Designing a nanobody against an Arc family DNA-binding protein

Our target was an Arc family DNA-binding protein from Delftia acidovorans, or possibly one domain of it, with this sequence: MASEDVQTNLRLPSELKERLVASAAANNRSLSAEVASRLEASFAGSTEAQDLKNEMLLTRLHLQVSRAEQALLEAKATERDLLDIFEMLNGARAPKDDVEEANQDHLQALQRVRLAEEHVARLRAELDRLEARIGTGAGA

The site was a mostly helical surface, where hydrophobic side chains lay among acidic ones. The binder was a nanobody of 116 residues, which started out as follows: QVQLVESGGGLVQPRGSLRLSCAASGFIDRFKYLSWYRQAPGKEREMVSTILTKTGSTNYSDSVKGRFTISRDNAKNTVYLHMNSLKPEDTAVYYCNAYSGDDNPWGQGTQVTVSS

Co-folded model of the target and the binder:
């Protein structure tokens, strides 16, 4: 008696029971074994759907991270270009208002870099949490 | 999104001249800065010149000051770089760039080669 099987009483439509009895006979096993097998296959199908859903979520989040990292690179490139403009105007002693405007544009670009860095960090943390849930089975 | 296309590059002898053009697919007066950059093989891209659209103020790197002139034609939506007294060290791919904050396009570049 290595089995942890428990007796369970169910009411089934007679036609369904007849199909189960016939299938059990065709598979050379008891009605109980046939029902247990079909219930396990049903849960395996549900597990496959869960695995596909998790794979889609991971793929979607990886794409979001990739897009956010690309946006960060573009923000950094823009910040460097605006720094170049500011330094050129400042070194050439361009009119004070032009230098100050270029300085403000550069400072705004720097803030956009910081915001993009924060966004990447948030998405990477979300990805890490999702991977941990899937890896432990706790997120299933 | 405005597209920028450079043209006018080519092979030129030292002390020669070239005019580069940067044609925009939209209005260039919407941009705050219009700039030319260049990148020589194995070197970092460097700013060559910029024009501020609000004031028309032009600025140049020390390496090209007095030899190059940036200008624009708003009716043609085109930015120009007039290059005079060319030197072999001016050999590079030249890029047009525009900045508005929302839309900051780059051209694909045009090759300028000054023979030694």
């Amino acid at each position: 008696m290595a089995s942890e099987d428990v007796q369970t009483n169910l009411r089934l439509p007679s036609e369904l029971k007849e199909r189960l009895v016939a299938s059990a006979a065709a598979n050379n096993r008891s009605l109980s074994a046939e029902v247990a097998s079909r219930l396990e296959a049903s849960f395996a199908g549900s597990t496959e759907a869960q695995d596909l859903k998790n794979e889609m979520l991971l793929t979607r989040l990886h794409l979001q991270v990739s897009r956010a990292e690309q946006a960060l690179l573009e923000a950094k490139a823009t910040e460097r270009d605006l720094l170049d403009i500011f330094e050129m105007l400042n070194g050439a002693r361009a009119p004070k208002d032009d230098v100050e405007e270029a300085n403000q544009d550069h400072l705004q670009a720097l803030q956009r870099v910081r915001l993009a860095e924060e966004h990447v960090a948030r998405l990477r943390a979300e990805l890490d949490r999702l991977e941990a849930r899937i890896g432990t089975g706790a997120g299933a | 999104q405005v597209q920028l296309v450079e043209s006018g590059g080519g092979l030129v002898q030292p002390r020669g001249s070239l005019r580069l053009s940067c044609a925009a697919s939209g209005f260039i007066d919407r941009f705050k800065y219009l700039s030319w950059y260049r990148q020589a093989p194995g070197k970092e891209r460097e700013m060559v010149s910029t024009i501020l659209t609000k004031t028309g103020s032009t600025n140049y790197s020390d390496s090209v000051k007095g030899r190059f002139t940036i200008s624009r034609d708003n009716a043609k939506n085109t930015v120009y770089l007039h290059m005079n007294s060319l030197k072999p060290e001016d050999t590079a791919v030249y890029y047009c760039n525009a900045y508005s904050g929302d839309d900051n396009p780059w051209g694909q570049g045009t090759q300028v080669t000054v023979s030694s």

Every structure and outcome here came from a predictive model, with no experiment to confirm it. Residues are numbered sequentially along each chain, not by an antibody scheme.

At the outset, the target's Leu82, Ile85, Met88 and Leu89 formed a hydrophobic patch, covered by the nanobody's Tyr33, Met47, Leu52, Asn59 and Tyr99. Around it, the nanobody's Lys32 and Arg45 formed salt bridges with acidic residues. Each design added a mutation to the best sequence so far, which I'll call the template.

1. We begin in CDR1 with S35H, where the serine only grazed the target's Ile85. This design scored below the template. The histidine did rest against Ile85, so an added contact was no guarantee of improvement. Perhaps a bulky, partly polar ring was a poor neighbor for that hydrophobic side chain.

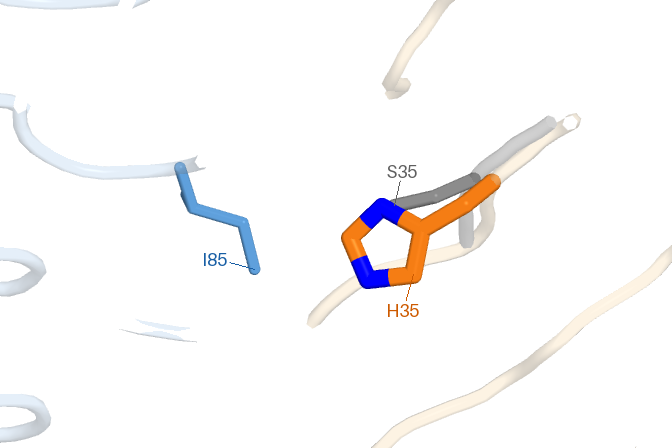
S35H is shown beside the target's Ile85, with the old side chain in gray, the new one in orange and the target in blue. The close-ups each come from a single predicted structure, whose polar contacts are dashed; the discussion ignores those that don't recur across predictions.

2. In CDR2, N59D replaced an asparagine that lay against the target's Met88 and Leu89. The mutation was predicted to diminish binding. The aspartate kept both contacts and reached Ala92, while the nanobody's Ser57 gained a hydrogen bond to the target's Asp98. Those gains were probably outweighed by the cost of a negative charge against hydrophobic residues on an already acidic surface.

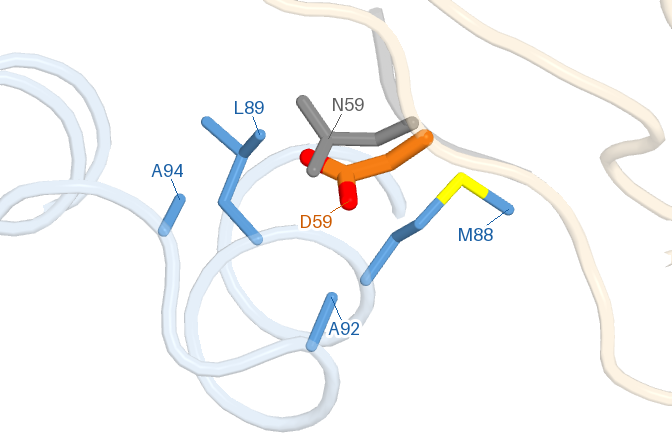
N59D is shown with the target's Met88, Leu89, Ala92 and Ala94.

3. Back in CDR1, Y33W changed a tyrosine that sat against the target's Leu82, Ile85 and Ala102 and formed a hydrogen bond with Asp105. By the model, this design was far less likely to bind. It could not be placed reliably on the target, so we have no new contacts to interpret. The larger indole may not have fitted the tyrosine's space.

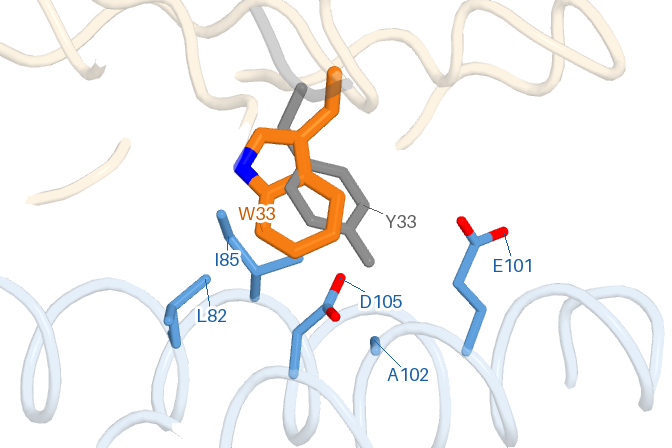
Y33W appears among the target's Leu82, Ile85, Glu101, Ala102 and Asp105.

4. Y33F removed only the hydroxyl, the group through which the tyrosine could bond to the target's Asp105. That was computed to be unfavorable. Phenylalanine still touched Ile85, but the hydrogen bond was gone, as were the contacts with Leu82 and Ala102. The hydroxyl therefore seemed both to supply a polar interaction and to hold the ring in position.

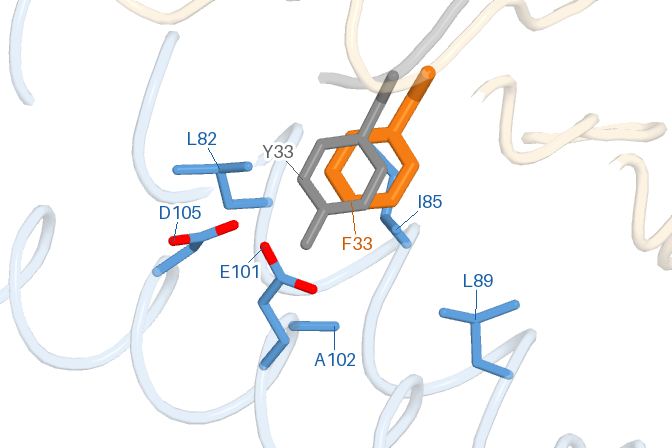
Y33F is shown with nearby target residues, including Leu82, Ile85, Ala102 and Asp105.

5. With Y33V, a short, branched side chain replaced the ring that spanned the target's Leu82, Ile85 and Ala102 and bonded to Asp105. The design scored far below the template. No dependable arrangement of the complex emerged. Valine was presumably too short to cover those residues, and its side chain had no means of hydrogen bonding.

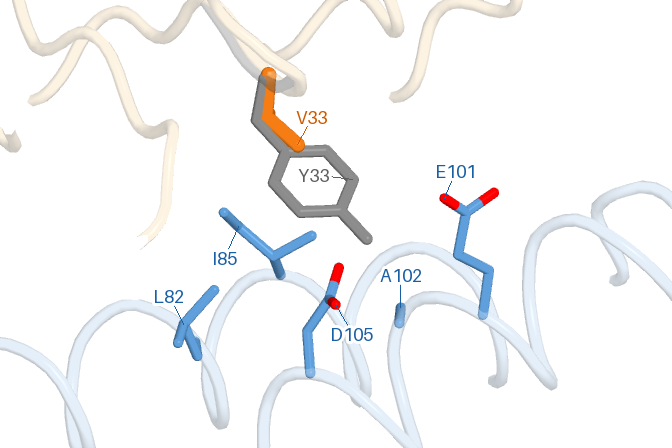
The Y33V variant is laid onto the template's pose, near the target's Leu82, Ile85, Ala102 and Asp105.

6. Next door, K32D reversed the charge of a lysine that formed salt bridges with the target's Glu101 and Asp105. The prediction was for diminished binding. Both bridges disappeared, and the new aspartate sat close to Asp105. Trading attraction for repulsion was the likely cause, and a new hydrogen bond from the nanobody's Ser57 to the target's Asp98 did not make up for it.

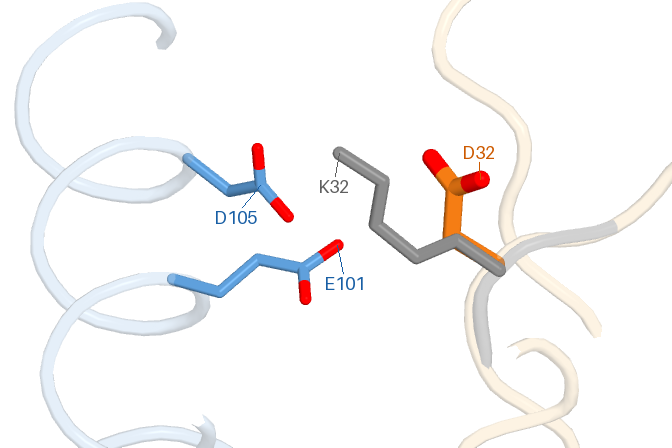
K32D is shown facing the target's Glu101 and Asp105.

7. Y33M put a long, flexible side chain where tyrosine had met the target's Leu82, Ile85, Ala102 and Asp105. It was computed to be highly unfavorable, and the nanobody's placement became uncertain. This suggested that length and hydrophobicity could not stand in for a rigid ring with a polar tip.

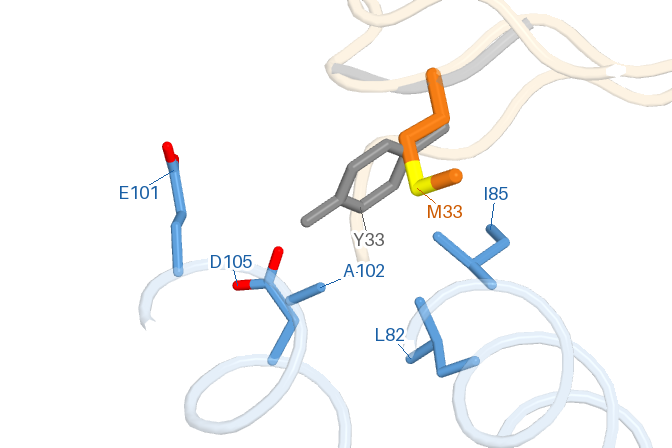
The Y33M variant is superimposed on the template's pose, beside the target's Leu82, Ile85, Ala102 and Asp105.

8. Over in CDR3, N104R replaced an asparagine that just brushed the target's Thr78. This mutation was predicted to boost binding, and the design became the template. The arginine formed salt bridges with Glu74 and Asp81, lay along Ala77 and Thr78, and made a hydrogen bond to Thr78. Its reach and positive charge apparently suited this acidic stretch of helix well enough to offset a lost hydrogen bond between the nanobody's Thr55 and the target's Asp98.

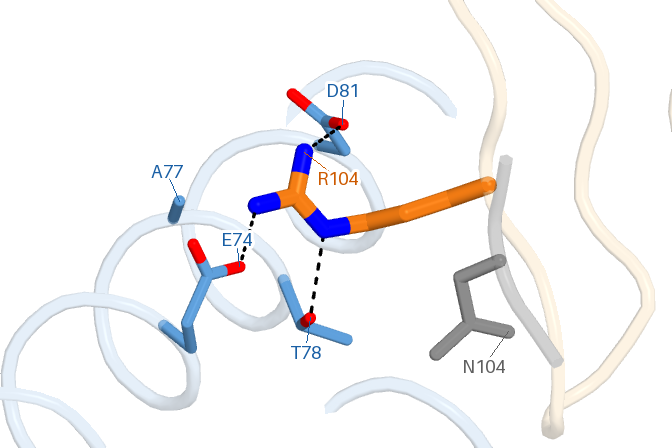
N104R is shown along the target's Glu74, Ala77, Thr78 and Asp81.

9. In the same loop, Y99R exchanged a tyrosine that leaned on the target's Leu82. The model judged this design less likely to bind than the new template. Arg99 kept the Leu82 contact and added packing and a salt bridge with Asp81, but the nanobody's Arg104 lost its bridge to Glu74 and its contact with Ala77. The two arginines may have competed for the space around Asp81.

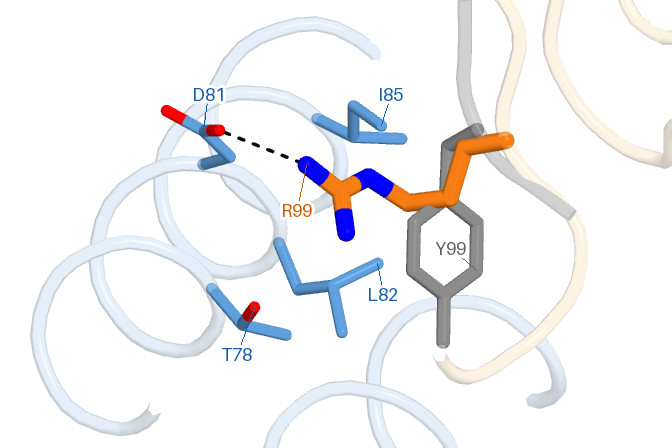
Y99R appears with the target's Thr78, Asp81, Leu82 and Ile85.

10. Y33A trimmed the CDR1 tyrosine to a methyl group, removing the ring and hydroxyl that met the target's Leu82, Ile85, Ala102 and Asp105. Binding was predicted to diminish sharply. The complex had no trustworthy geometry, plausibly because alanine left a gap over the hydrophobic patch and offered Asp105 no partner.

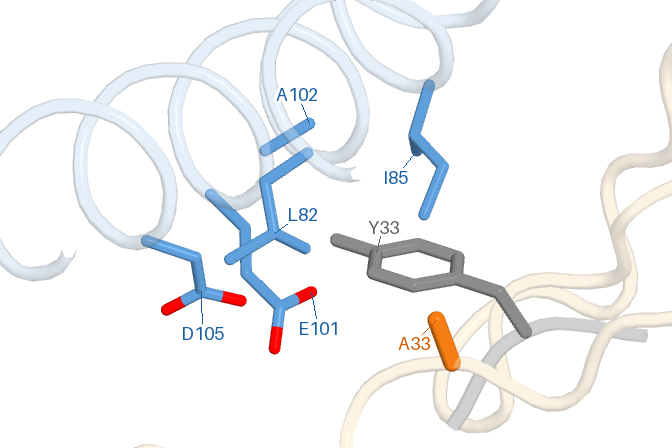
Y33A is shown with the target's Leu82, Ile85, Glu101, Ala102 and Asp105.

11. Y33S retained a hydroxyl, the group tyrosine presented to the target's Asp105, while dropping the ring that touched Leu82, Ile85 and Ala102. This one scored far below the template. Again the nanobody could not be positioned with confidence. A hydroxyl so near the backbone probably could not reach the aspartate, and serine had little surface for packing.

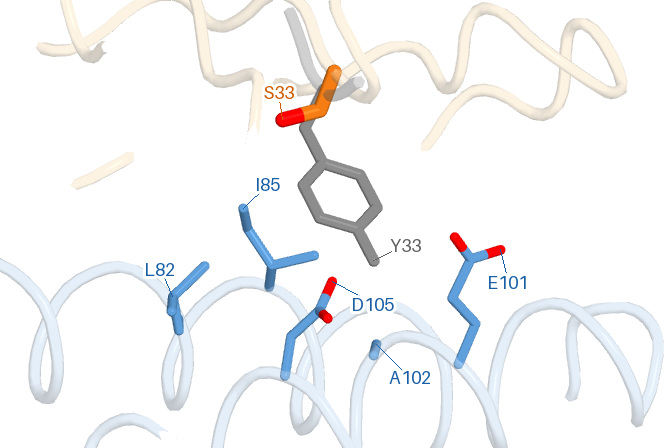
Y33S appears beside the target's Leu82, Ile85, Glu101, Ala102 and Asp105.

12. Y33V then came up on the template carrying Arg104, where the tyrosine still contacted the target's Leu82, Ile85, Ala102 and Asp105. The mutation was computed to be strongly unfavorable. The nanobody shifted, leaving valine against Leu89 instead. Its Lys32 traded a salt bridge with Asp105 for one with Asp98, its Tyr37 picked up Asp81, and its Met47 came away from Asp84 and Ile85. The tyrosine thus appeared to help align the whole interface.

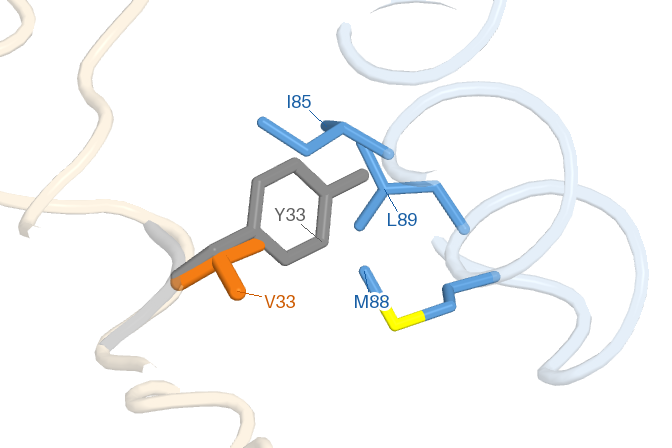
Y33V is shown with the old binder laid onto the new pose, near the target's Ile85, Met88 and Leu89.

13. R104H altered the arginine that bridged to the target's Glu74 and Asp81 and contacted Ala77 and Thr78. The design scored about level with the template, so arginine stayed. Histidine rested on Thr78 and Asp81 and formed a hydrogen bond to the latter, while the nanobody's Tyr99 gained contact with Thr78. These interactions seemingly compensated for the missing salt bridges.

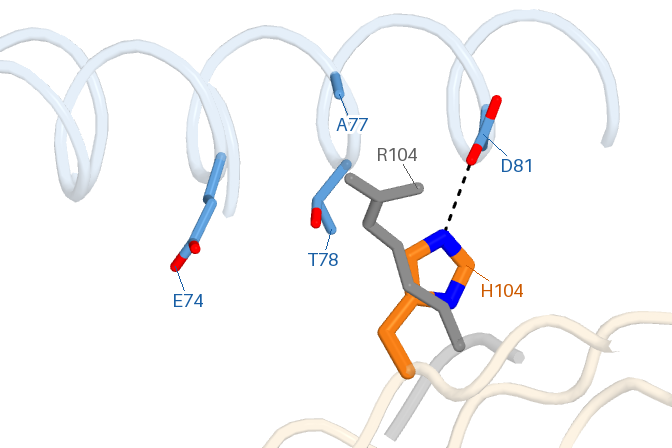
R104H is shown with the target's Glu74, Ala77, Thr78 and Asp81.

14. In CDR2, L52V shortened a leucine that touched the target's Leu89 and Asp98. By the model, this design was more likely to bind, and it took over as the template. Valine kept both contacts, and the nanobody's Thr55 now settled against Asp98 and recovered its hydrogen bond there. The smaller side chain may have let the loop sit closer to the target.

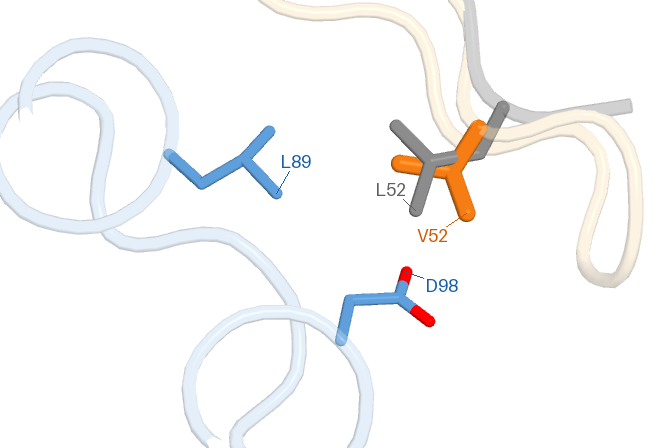
L52V appears next to the target's Leu89 and Asp98.

15. G101N gave a side chain to a CDR3 glycine that had no consistent contact with the target. Predicted binding was essentially unchanged, and the template kept its glycine. The asparagine found no lasting partner either, which was probably why the substitution mattered so little.

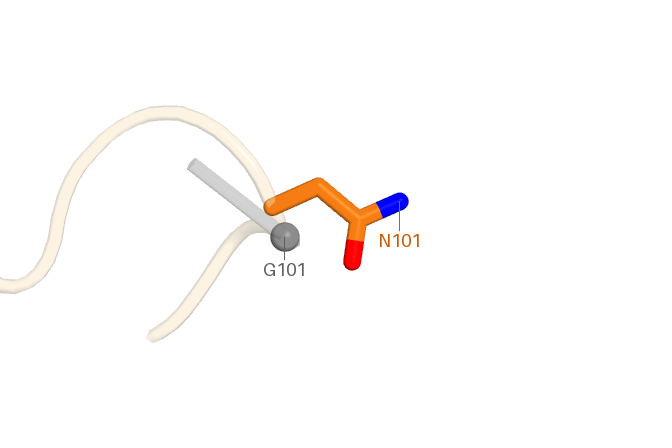
G101N is shown with no target residue near enough to be drawn.

16. R104S placed a small polar residue where arginine had engaged the target's Glu74, Ala77, Thr78 and Asp81. The change was computed to be unfavorable. Serine made no persistent contact, and the nanobody's Tyr37 lost its hold on Asp84. The nanobody's Arg45 gained a salt bridge with Asp81 but came near the target's like-charged Arg80, while its Gly101 gained a backbone hydrogen bond to the target's Arg112. Like the original asparagine, serine was probably too short to engage the helix as arginine and histidine did.

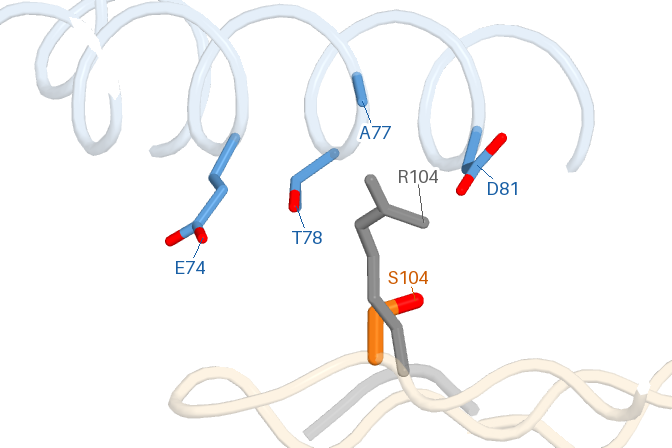
R104S is shown opposite the target's Glu74, Ala77, Thr78 and Asp81.

17. Y99L swapped the CDR3 tyrosine lying on the target's Leu82 for an aliphatic residue. The effect was computed to be roughly neutral, and the mutation was not carried forward. Leucine touched both Leu82 and Asp81, although the nanobody's Arg104 lost its hydrogen bond to Thr78. Uncharged hydrophobic bulk seemed sufficient here, with or without a ring.

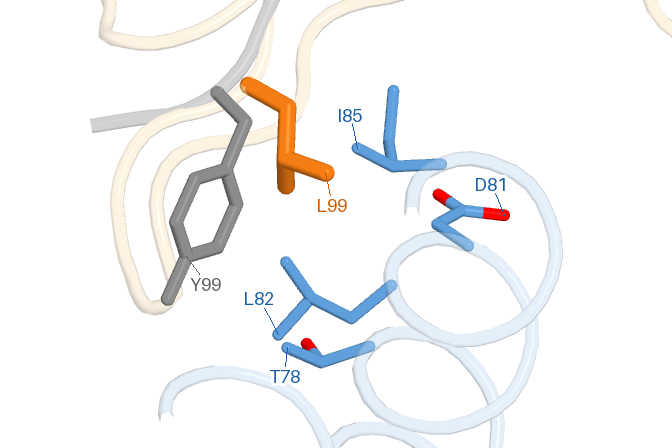
Y99L appears with the target's Thr78, Asp81, Leu82 and Ile85.

The best design overall was design 14, which combined N104R and L52V. It scored far above the starting nanobody, and its interface was predicted with moderate confidence. This was its sequence: QVQLVESGGGLVQPRGSLRLSCAASGFIDRFKYLSWYRQAPGKEREMVSTIVTKTGSTNYSDSVKGRFTISRDNAKNTVYLHMNSLKPEDTAVYYCNAYSGDDRPWGQGTQVTVSS

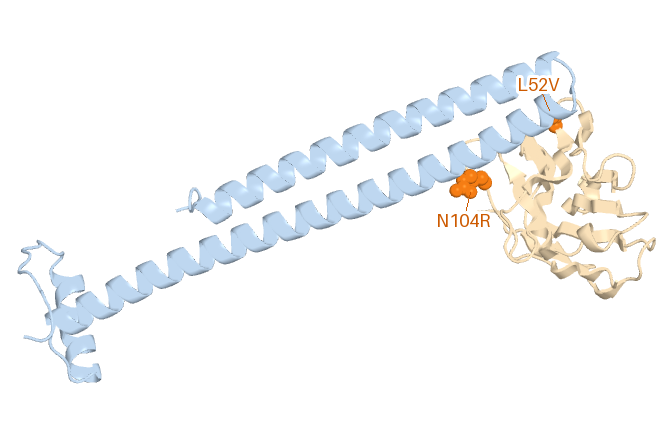
The whole final complex is shown with the target in pale blue, the nanobody in pale orange, and the L52V and N104R side chains as orange spheres.

So what did this target want from a binder? The predictions favored hydrophobic cover for its central patch, with positive or hydrogen-bonding partners for the surrounding acidic residues. Above all, they favored tyrosine at nanobody position 33, with its ring on the target's Leu82 and Ile85 and its hydroxyl at Asp105. Phenylalanine fell short, and every other replacement tried fell far short. Beside it, they preferred a lysine at position 32, paired with Glu101 and Asp105.

At nanobody position 104, the model favored a polar side chain able to reach the target's Thr78 and Asp81, whether arginine or histidine. It preferred compact valine to leucine at 52 and neutral asparagine to aspartate at 59, and it accepted tyrosine or leucine at 99. The nanobody's Thr55 and its framework residues Tyr37, Met47 and Trp106 also contacted the target in the final design, though no mutation tested them.

The things to avoid, according to these predictions, were replacing the nanobody's Tyr33, introducing negative charge at 32 or 59, putting histidine at 35, shrinking 104 to a small residue, and adding a second arginine at 99 alongside Arg104.